The surface that the binder covers is a broad, mixed patch on the epsilon chain of ATP synthase from Pseudobdellovibrionaceae. It combines exposed aromatic rings, a strand rich in threonine, and a helical stretch carrying acidic residues. In the whole enzyme, this subunit belongs to the central rotor stalk. The binder is a nanobody, a single antibody domain whose three variable loops (CDR1, CDR2 and CDR3) do most of the touching. Every structure and every outcome below is computed; none has been tested at the bench.

Target sequence: MFKLNFATPDKKVVTDMELEEITLPAFSGELNVLPGHSPLMTTLEAGILKYRLKNGQTDKVAISWGYCQISTEAVNVLAETAVHADEIEVKVVEEHLKQFENKLATESLDEVDWEKTRHEIGRLKAEIDLVGENKKH

Starting design: QVQLQESGGGLVQAGGSLRLSCAASGSDLIILEGGWYRQAPGKLRELVAAIDINGATKYADSVKGRFTISRDNAKNTVYLQMNSLKAEDTAVYYCNAGILVDDKPKHYWGQGTQVTVSS

Predicted starting complex, target first:
């Protein structure tokens, strides 16, 4: 039995459900996990997390950053943020992304502001990518 | 409360070496990933090197072969060994770490440490 647990500090996205496949935006690139995968721990970058449960349920979620632990029995995902496509106001996200990209390119930022700006750019790009994938599929 | 303390910066002759350290303090923390960024006057901040929890690494092209990032999990510390230093390596170096505390993964920054390479 191979289970998925996927949560953020604010919500539980999946709790203890049998997992068929999950695809993760890991540090070294896209990581695909099936039952029988070797144990592994990895950070997750901003990107699209995709999963299919044994009951047929599928989902795609934009995440900002996170952590994944894979054992013989489970995949446990902790993300800082997680949003579904129907939570995304595309025009607002596109405007904010443009604003942050301009800020990064044109302003002298201290380390706190630089980190916030880079982080927001990554998060917003993942959200735009998620909306684009849903419209094409 | 998580804090990152950087050390090891300073003045060095071209061709010399420095080792930067970034120690994370706090109870029951796990460094999920660590990295070093740098910013020279009038330039944008850039990634220098990063290392994840499994020891996988990434490097900026300008430092490949000269710099080595590593971690010591027992000490909650990330290191940057800088060899064959050049004048263009002069910058403030900032540690960044993604850290898990109380099931909350967040990024933290150090205060920055000056590295100056004299020609």
């Amino acid at each position: 039995m191979f289970k998925l647990n996927f949560a953020t500090p604010d919500k539980k996205v999946v709790t203890d459900m049998e997992l068929e496949e999950i695809t993760l935006p890991a540090f070294s690139g896209e990581l695909n996990v099936l039952p029988g995968h070797s144990p592994l721990m990895t950070t997750l970058e901003a990107g699209i997390l995709k999963y299919r449960l044994k009951n047929g349920q599928t989902d795609k979620v934009a995440i900002s950053w996170g952590y994944c632990q894979i054992s013989t029995e489970a995949v446990n995902v902790l993300a800082e943020t997680a949003v579904h496509a129907d939570e995304i106001e595309v025009k607002v996200v596109e405007e904010h992304l443009k604003q942050f990209e301009n800020k990064l390119a044109t302003e002298s930022l201290d380390e706190v502001d630089w980190e916030k700006t880079r982080h927001e750019i990554g998060r917003l790009k993942a959200e735009i990518d998620l909306v684009g994938e849903n419209k094409k599929h | 409360q998580v804090q990152l303390q950087e050390s090891g910066g300073g003045l060095v002759q071209a061709g010399g070496s420095l080792r930067l350290s970034c120690a994370a303090s706090g109870s029951d923390l796990i460094i999920l990933e660590g990295g070093w960024y740098r910013q020279a006057p009038g330039k944008l901040r850039e990634l220098v090197a990063a290392i994840d929890i499994n020891g996988a690494t990434k490097y900026a092209d300008s430092v490949k072969g000269r710099f080595t990032i590593s971690r010591d999990n027992a000490k909650n510390t990330v290191y940057l060994q800088m060899n064959s230093l050049k004048a263009e390596d002069t910058a403030v170096y900032y540690c960044n770490a993604g850290i898990l505390v109380d099931d909350k993964p967040k990024h933290y920054w150090g205060q920055g440490t000056q590295v100056t390479v004299s020609s």

Residues are numbered sequentially along each chain. On the target, Phe27, Glu45 and Trp65 lie in loops, Leu40 to Leu44 and Tyr67 in strands, and Glu111, Trp114, Glu115 and His119 in helices. In the starting model, the binder's CDR1 places Leu32 against Thr43, Trp65 and Tyr67, while Glu33 hydrogen-bonds to Thr43. CDR2 covers Phe27 with Ala50, Asp52, Ala56 and Lys58, and Lys58 also forms a salt bridge with Glu45. CDR3 reaches Trp65 through Pro105 and His107. Framework residues Tyr37, Arg45 and Trp109 meet the helices around Trp114. This is the first working design.

The first design combines three swaps, E33D/N96D/P105E, and is strongly disfavored by the calculation. In the working design, the binder's Glu33 bonds to Thr43, Asn96 in CDR3 only grazes Glu115, and Pro105 lies on Trp65. The model finds no reliable placement for the variant, so its new contacts cannot be read. Extra negative charge near the acidic Glu115 may contribute, but the three swaps cannot be told apart. The starting design stays in place.

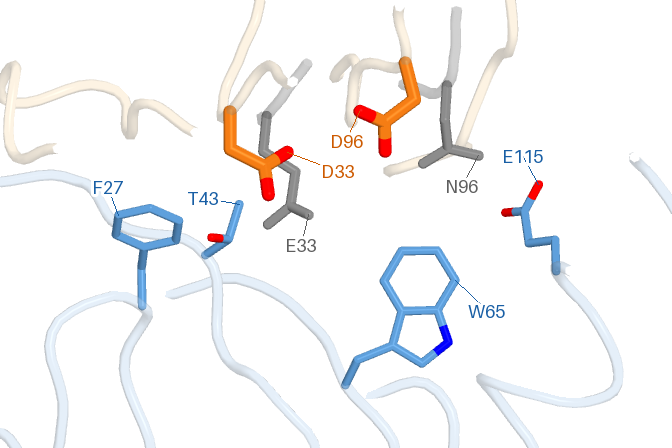
Close-up of E33D and N96D, with the old side chains in gray, the new ones in orange and the target's Phe27, Thr43, Trp65 and Glu115 in blue. These views use one predicted model apiece and draw its polar contacts as dashes; the text goes by what most predictions agree on, which may be fewer bonds.

Next comes L32K/A50T, one swap in CDR1 and one in CDR2. Predicted binding is much weaker. Leu32 had rested on the target's Thr43, Trp65 and Tyr67, and Ala50 on Phe27; the variant's own pose is too uncertain to show what replaces them. A charged lysine probably suits the aromatic surroundings of position 32 less well than leucine does, though the threonine at position 50 could share the blame. Neither swap is kept.

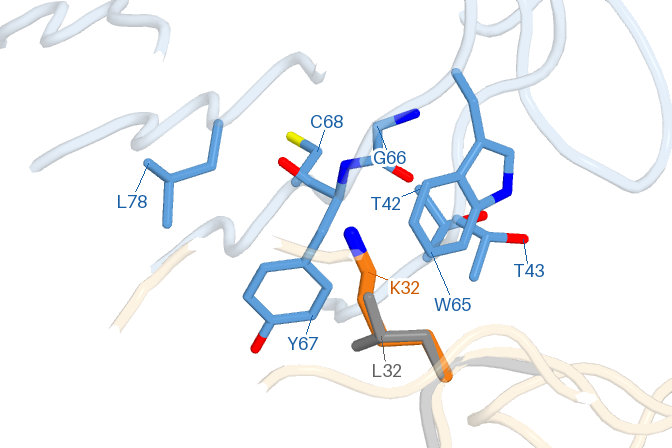
Close-up of L32K, laid onto the earlier design's pose, with the target's Thr42, Thr43, Trp65, Gly66, Tyr67, Cys68 and Leu78.

H107F changes a single CDR3 residue, and the design comes out behind in the prediction. His107 both packs against the target's Trp65 and hydrogen-bonds to it. Phenylalanine keeps an aromatic ring but has no side-chain group for such a bond, which may explain the loss. The variant's pose is again unreliable, so this remains an inference. Histidine stays at 107 in the working design.

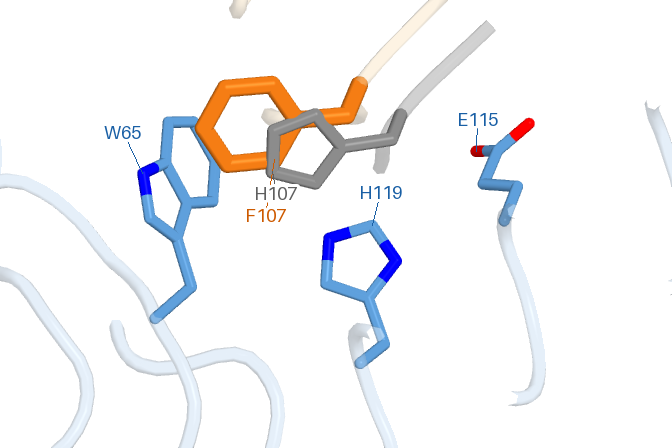
Close-up of H107F, with the target's Trp65, Glu115 and His119.

G98Y, also in CDR3, is strongly favored by the calculation. Gly98 has no side chain and makes only slight contact with Trp65. Tyr98 lies against Thr43, Trp65 and Gly66 of the target, and this added aromatic surface is a likely source of the gain. The neighborhood shifts too. The binder's His107 gives up its hydrogen bond to Trp65 and now also touches Glu115 and His119, Pro105 moves off Trp65, and the binder's Leu44 meets Ala105 of the target. Tyr98 is carried forward.

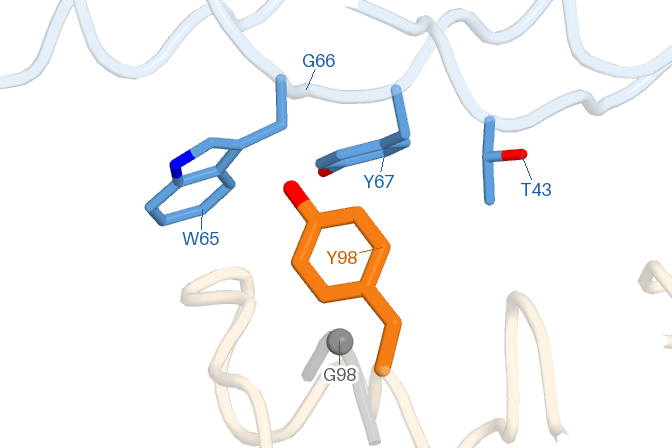
Close-up of G98Y, with the target's Thr43, Trp65, Gly66 and Tyr67.

With Tyr98 in place, the next design pairs E33R with H107F, and predicted binding is stronger. Glu33 had touched Phe27 and bonded to Thr43. Arg33 keeps both, adds packing on Thr43 and Trp65, and forms a salt bridge with Glu45, where its positive charge is plausibly an asset. Phe107 covers the same three residues as His107 did: Trp65, Glu115 and His119. In CDR2, the binder's Asp52 gains hydrogen bonds to Thr42 and Thr43. The pair was modelled together, so the gain cannot be divided between them. Both swaps enter the working design.

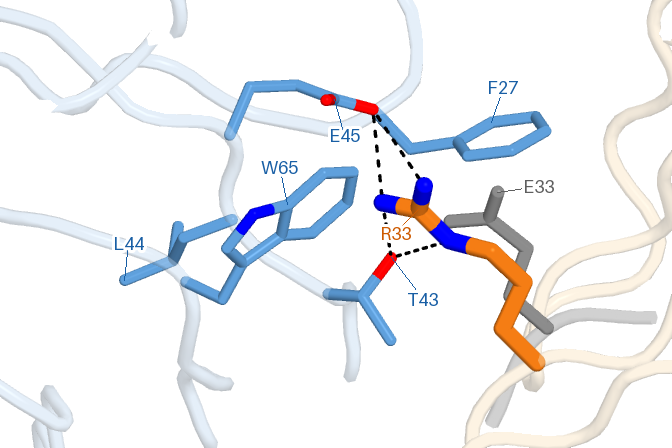
Close-up of E33R, with the target's Phe27, Thr43, Leu44, Glu45 and Trp65.

R33N returns to that CDR1 position, and its predicted effect is negative. Asn33 still packs on Phe27 and Thr43 and still hydrogen-bonds to Thr43, but contact with Trp65 and the salt bridge to Glu45 are gone. Asp52 also loses its hydrogen bonds to Thr42 and Thr43, while Leu32 picks up Met41. Since much of the local packing survives, the missing positive charge is a reasonable suspect. Arg33 remains.

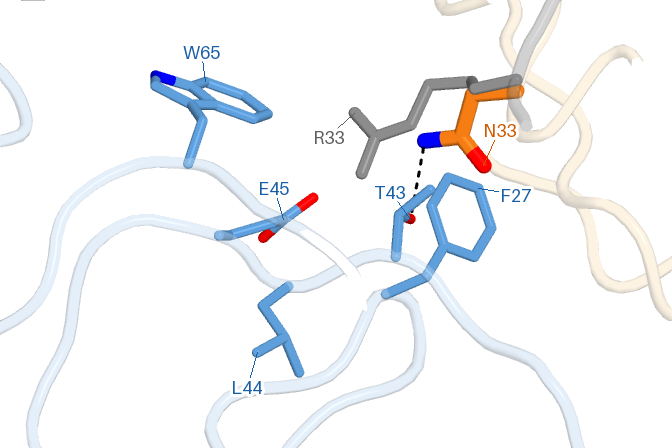
Close-up of R33N, with the target's Phe27, Thr43, Leu44, Glu45 and Trp65.

P105K alters CDR3 where it now meets Tyr67 and Leu78, and the swap is expected to hurt. Pro105 packs on both target residues; Lys105 scarcely reaches either, and the neighboring Leu100 of the binder loses its own contact with Tyr67. A charged, flexible chain is probably a poorer match than proline for this largely nonpolar spot. The working design keeps its proline.

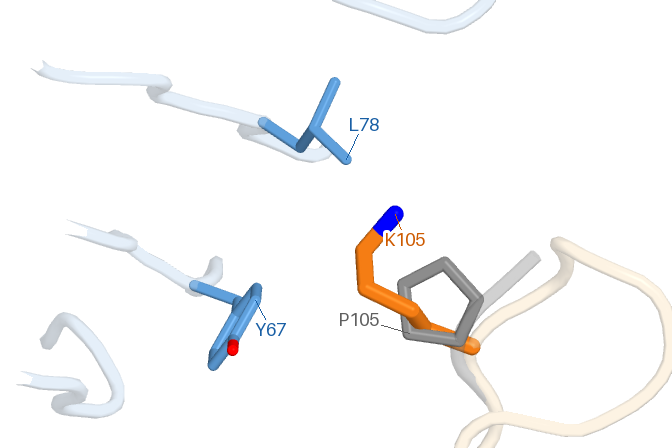
Close-up of P105K, with the target's Tyr67 and Leu78.

Three swaps arrive together in I51V/A56T/F107L, and the design falls far behind in the prediction. In CDR2, Val51 grazes Phe27 just as Ile51 did, and Thr56 keeps the packing on Phe27 while adding Ser28. The clearer change is in CDR3: Phe107 touches Trp65, Glu115 and His119, whereas Leu107 retains only Glu115. Arg33 loses its contacts with Thr43, and Asp52 its bond to Thr42, although Tyr98 gains a hydrogen bond to His119. The loss of the aromatic ring may matter most, but the combination does not prove it. None of the three is adopted.

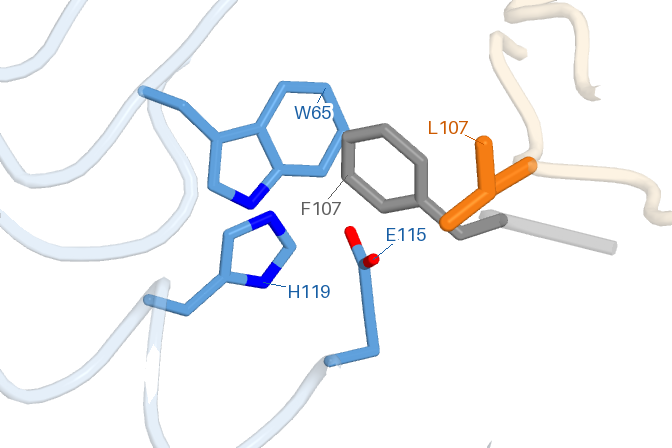
Close-up of F107L, with the target's Trp65, Glu115 and His119.

V101R/D102N/K104L rewrites a stretch of CDR3, and the calculation favors it. The contacts offer little explanation. Positions 101 and 102 have no steady contact with the target before or after, and Leu104 does no more than brush Pro9, which Lys104 did not reach. The benefit could come from the loop itself or from overall charge, but the model does not settle the matter, nor does it show which swap counts. All three join the working design.

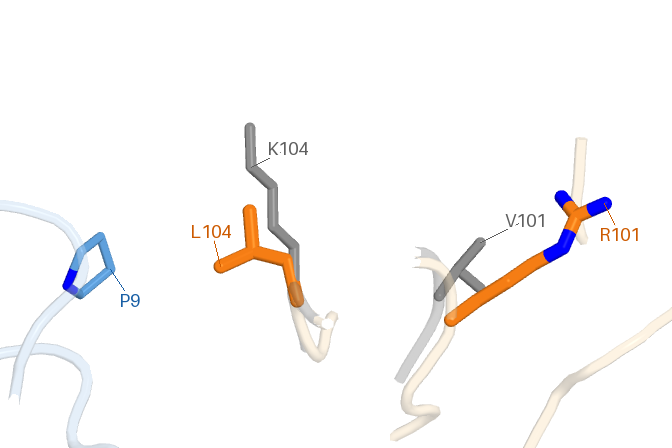
Close-up of V101R and K104L, with the target's Pro9.

N54R, in CDR2, is strongly disfavored by the calculation. Asn54 packs on the target's Leu40, and its side chain hydrogen-bonds to the backbone of Met41. The variant yields no trustworthy pose, so the fate of these contacts is unknown. Arginine is much larger and carries a charge, which may be hard to accommodate beside Leu40. Asn54 stays.

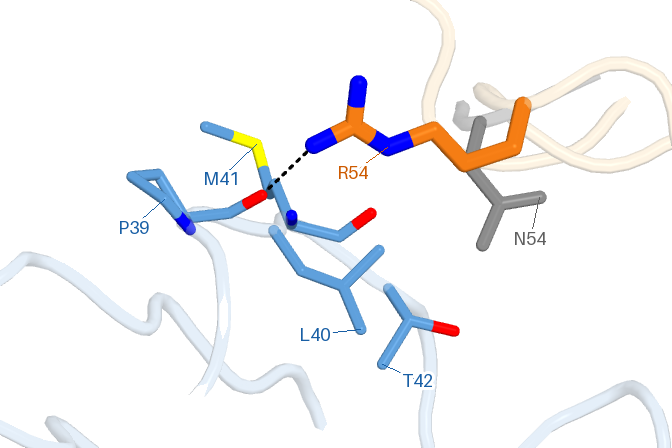
Close-up of N54R, with the target's Pro39, Leu40, Met41 and Thr42.

L32V/L100Y/P105L changes three residues that all touch Tyr67, and predicted binding is much weaker. Val32 leaves Tyr67 for Met41, Thr42 and Thr43; Tyr100 stays on Tyr67; Leu105 keeps Tyr67 but exchanges Leu78 for Trp65. Tyr98 gains hydrogen bonds to Glu115 and His119, yet Asp52 loses all of its bonds to Thr42 and Thr43. That loss of polar contacts may outweigh the gains, though no single swap can be held responsible. The working design is unchanged.

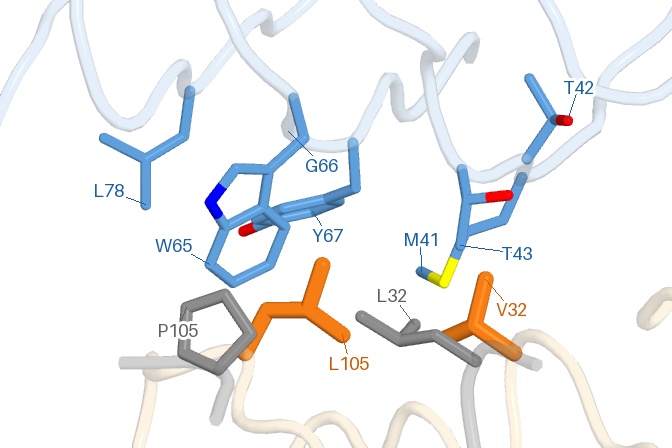
Close-up of L32V and P105L, with the target's Met41, Thr42, Thr43, Trp65, Gly66, Tyr67 and Leu78.

R33S is another swap at the CDR1 arginine, and it comes out far behind in the prediction. Arg33 packs on Phe27 and Thr43, hydrogen-bonds to Thr43 and pairs with Glu45. Ser33 is left with a faint touch on Thr43. Asp52 again loses its hydrogen bonds to the threonines, while the binder's Leu32 and Leu44 gain Met41 and Ala105. Serine is small and uncharged, so it probably cannot replace either the reach or the charge of arginine. Arg33 is retained.

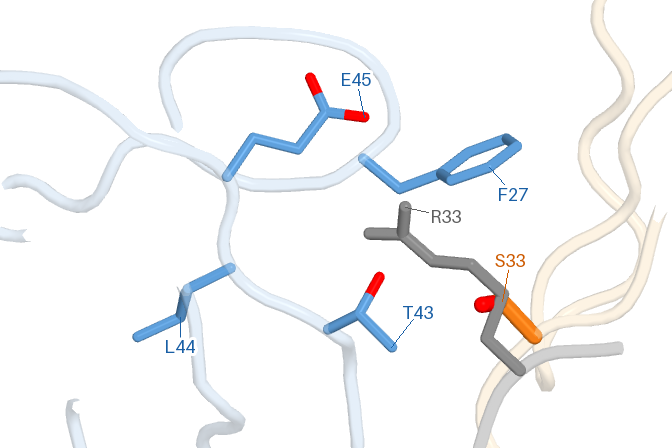
Close-up of R33S, with the target's Phe27, Thr43, Leu44 and Glu45.

F107I, a lone swap in CDR3, is disfavored by the calculation. Ile107 still packs on Trp65 and Glu115 but no longer reaches His119. Farther away, Arg33 loses its contacts with Thr43 and Asp52 its bond to Thr42, despite new packing by Leu32 on Thr43 and by Leu44 on Ala105. Isoleucine is nonpolar like phenylalanine but lacks the flat ring, which plausibly accounts for the poorer fit. Phe107 remains.

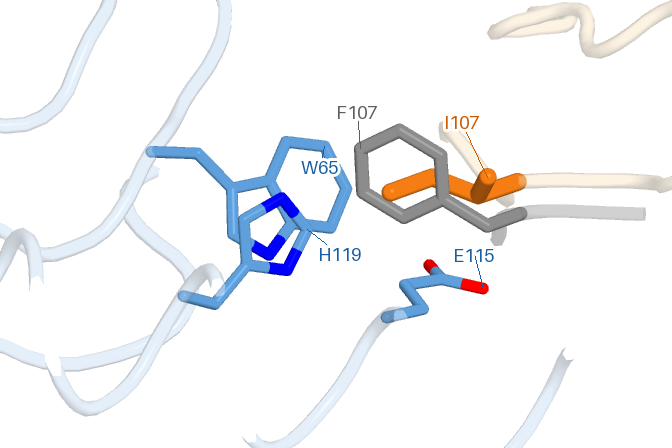
Close-up of F107I, with the target's Trp65, Glu115 and His119.

D52Y/N54D alters two CDR2 residues at once, and the predicted effect is strongly negative. Asp52 packs on Phe27 and Thr43 and hydrogen-bonds to Thr42 and Thr43, while Asn54 holds Leu40 and the backbone of Met41. No dependable pose emerges for the variant. Tyrosine is bulkier than aspartate and uncharged, so the polar contacts to the threonines may well be lost, but the share of each swap is unknown. The original pair stays.

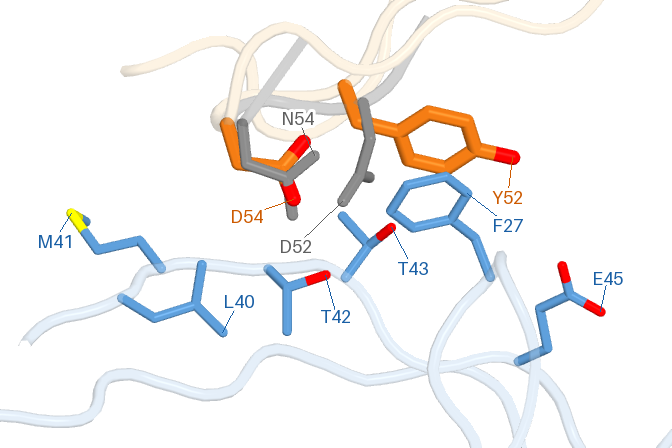
Close-up of D52Y and N54D, with the target's Phe27, Leu40, Met41, Thr42, Thr43 and Glu45.

F107Y leaves predicted binding essentially unchanged. Tyr107 packs on Trp65, Glu115 and His119 exactly as Phe107 does. The ring is preserved, and the added hydroxyl group forms no new contact in the model, which fits the neutral result. With no advantage to carry forward, the working design keeps phenylalanine.

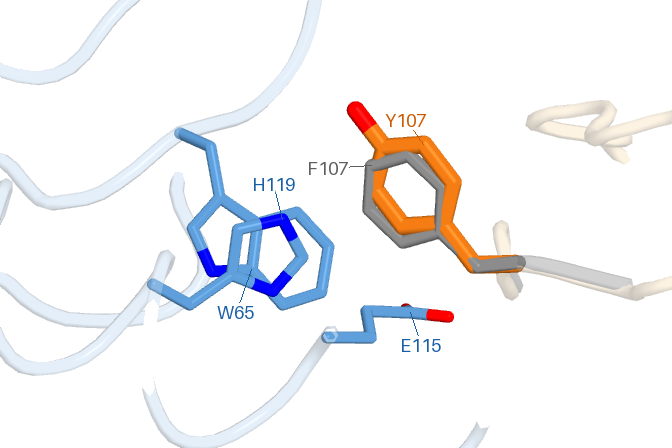
Close-up of F107Y, with the target's Trp65, Glu115 and His119.

L32I is a subtle change in CDR1, yet the calculation strongly disfavors it. Leu32 packs on Tyr67 of the target. Isoleucine has the same size and polarity but a different branching shape, which might matter here. The variant's pose is too uncertain to confirm that, and the known contacts do not explain so large a drop. Leu32 stays.

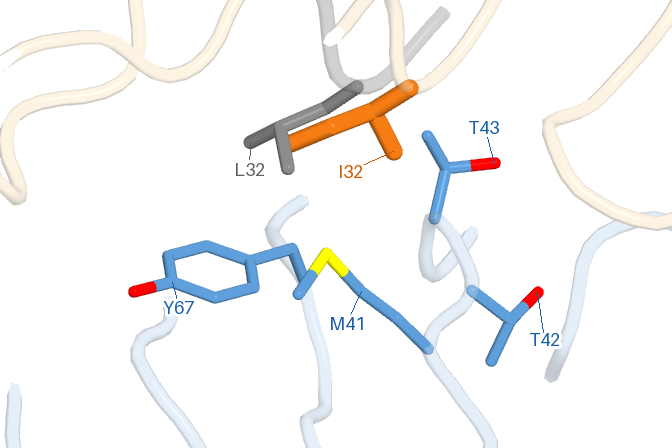
Close-up of L32I, with the target's Met41, Thr42, Thr43 and Tyr67.

The best design overall is therefore the one reached with V101R/D102N/K104L, which also carries G98Y, E33R and H107F. Its predicted binding is much stronger than that of the starting design, and its modelled interface is confident.

Final design: QVQLQESGGGLVQAGGSLRLSCAASGSDLIILRGGWYRQAPGKLRELVAAIDINGATKYADSVKGRFTISRDNAKNTVYLQMNSLKAEDTAVYYCNAYILRNDLPKFYWGQGTQVTVSS

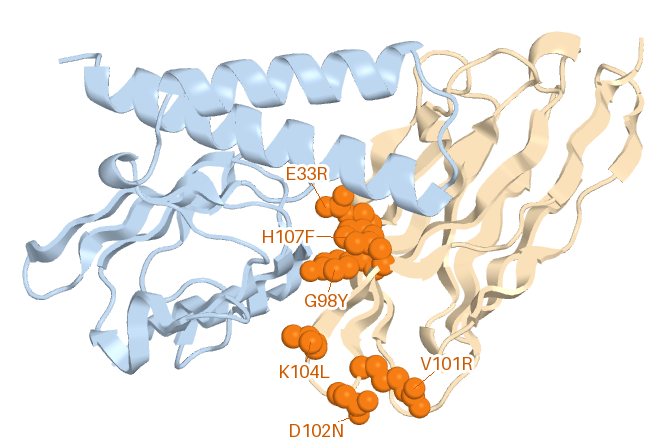
The whole final complex, with the target in pale blue, the binder in pale orange and the side chains that differ from the start shown as orange spheres.

What this target wants, as far as the predictions show, is aromatic surface in CDR3 and well-placed polar groups in CDR1 and CDR2. At position 98, tyrosine is strongly favored over glycine and covers Thr43, Trp65 and Gly66. At 107, once Tyr98 is present, a flat ring is preferred against Trp65, Glu115 and His119: phenylalanine and tyrosine come out level, and isoleucine falls behind, as does leucine in a combined design. Context matters, because phenylalanine is disfavored there in the original design, where histidine bonds to Trp65.

At position 33, the predictions favor a long, positively charged side chain that can pair with Glu45; asparagine and serine both do worse. Position 32 favors leucine beside Tyr67, and even isoleucine is expected to hurt. Position 54 favors asparagine over arginine, next to Leu40 and Met41. Asp52 appears valuable for its hydrogen bonds to Thr42 and Thr43, although its replacement was modelled only alongside another swap. Proline at 105 is preferred to lysine near Tyr67 and Leu78; glutamate and leucine there appear only in combined designs that fare badly.

The things to avoid, then, are charge against the nonpolar patch around Tyr67 and Leu78, loss of the positive charge facing Glu45, and bulky replacements in the snug part of CDR2. The gain from positions 101, 102 and 104 is a reminder that a predicted improvement can come without a visible contact to explain it, and such a gain is best treated with caution until it is measured.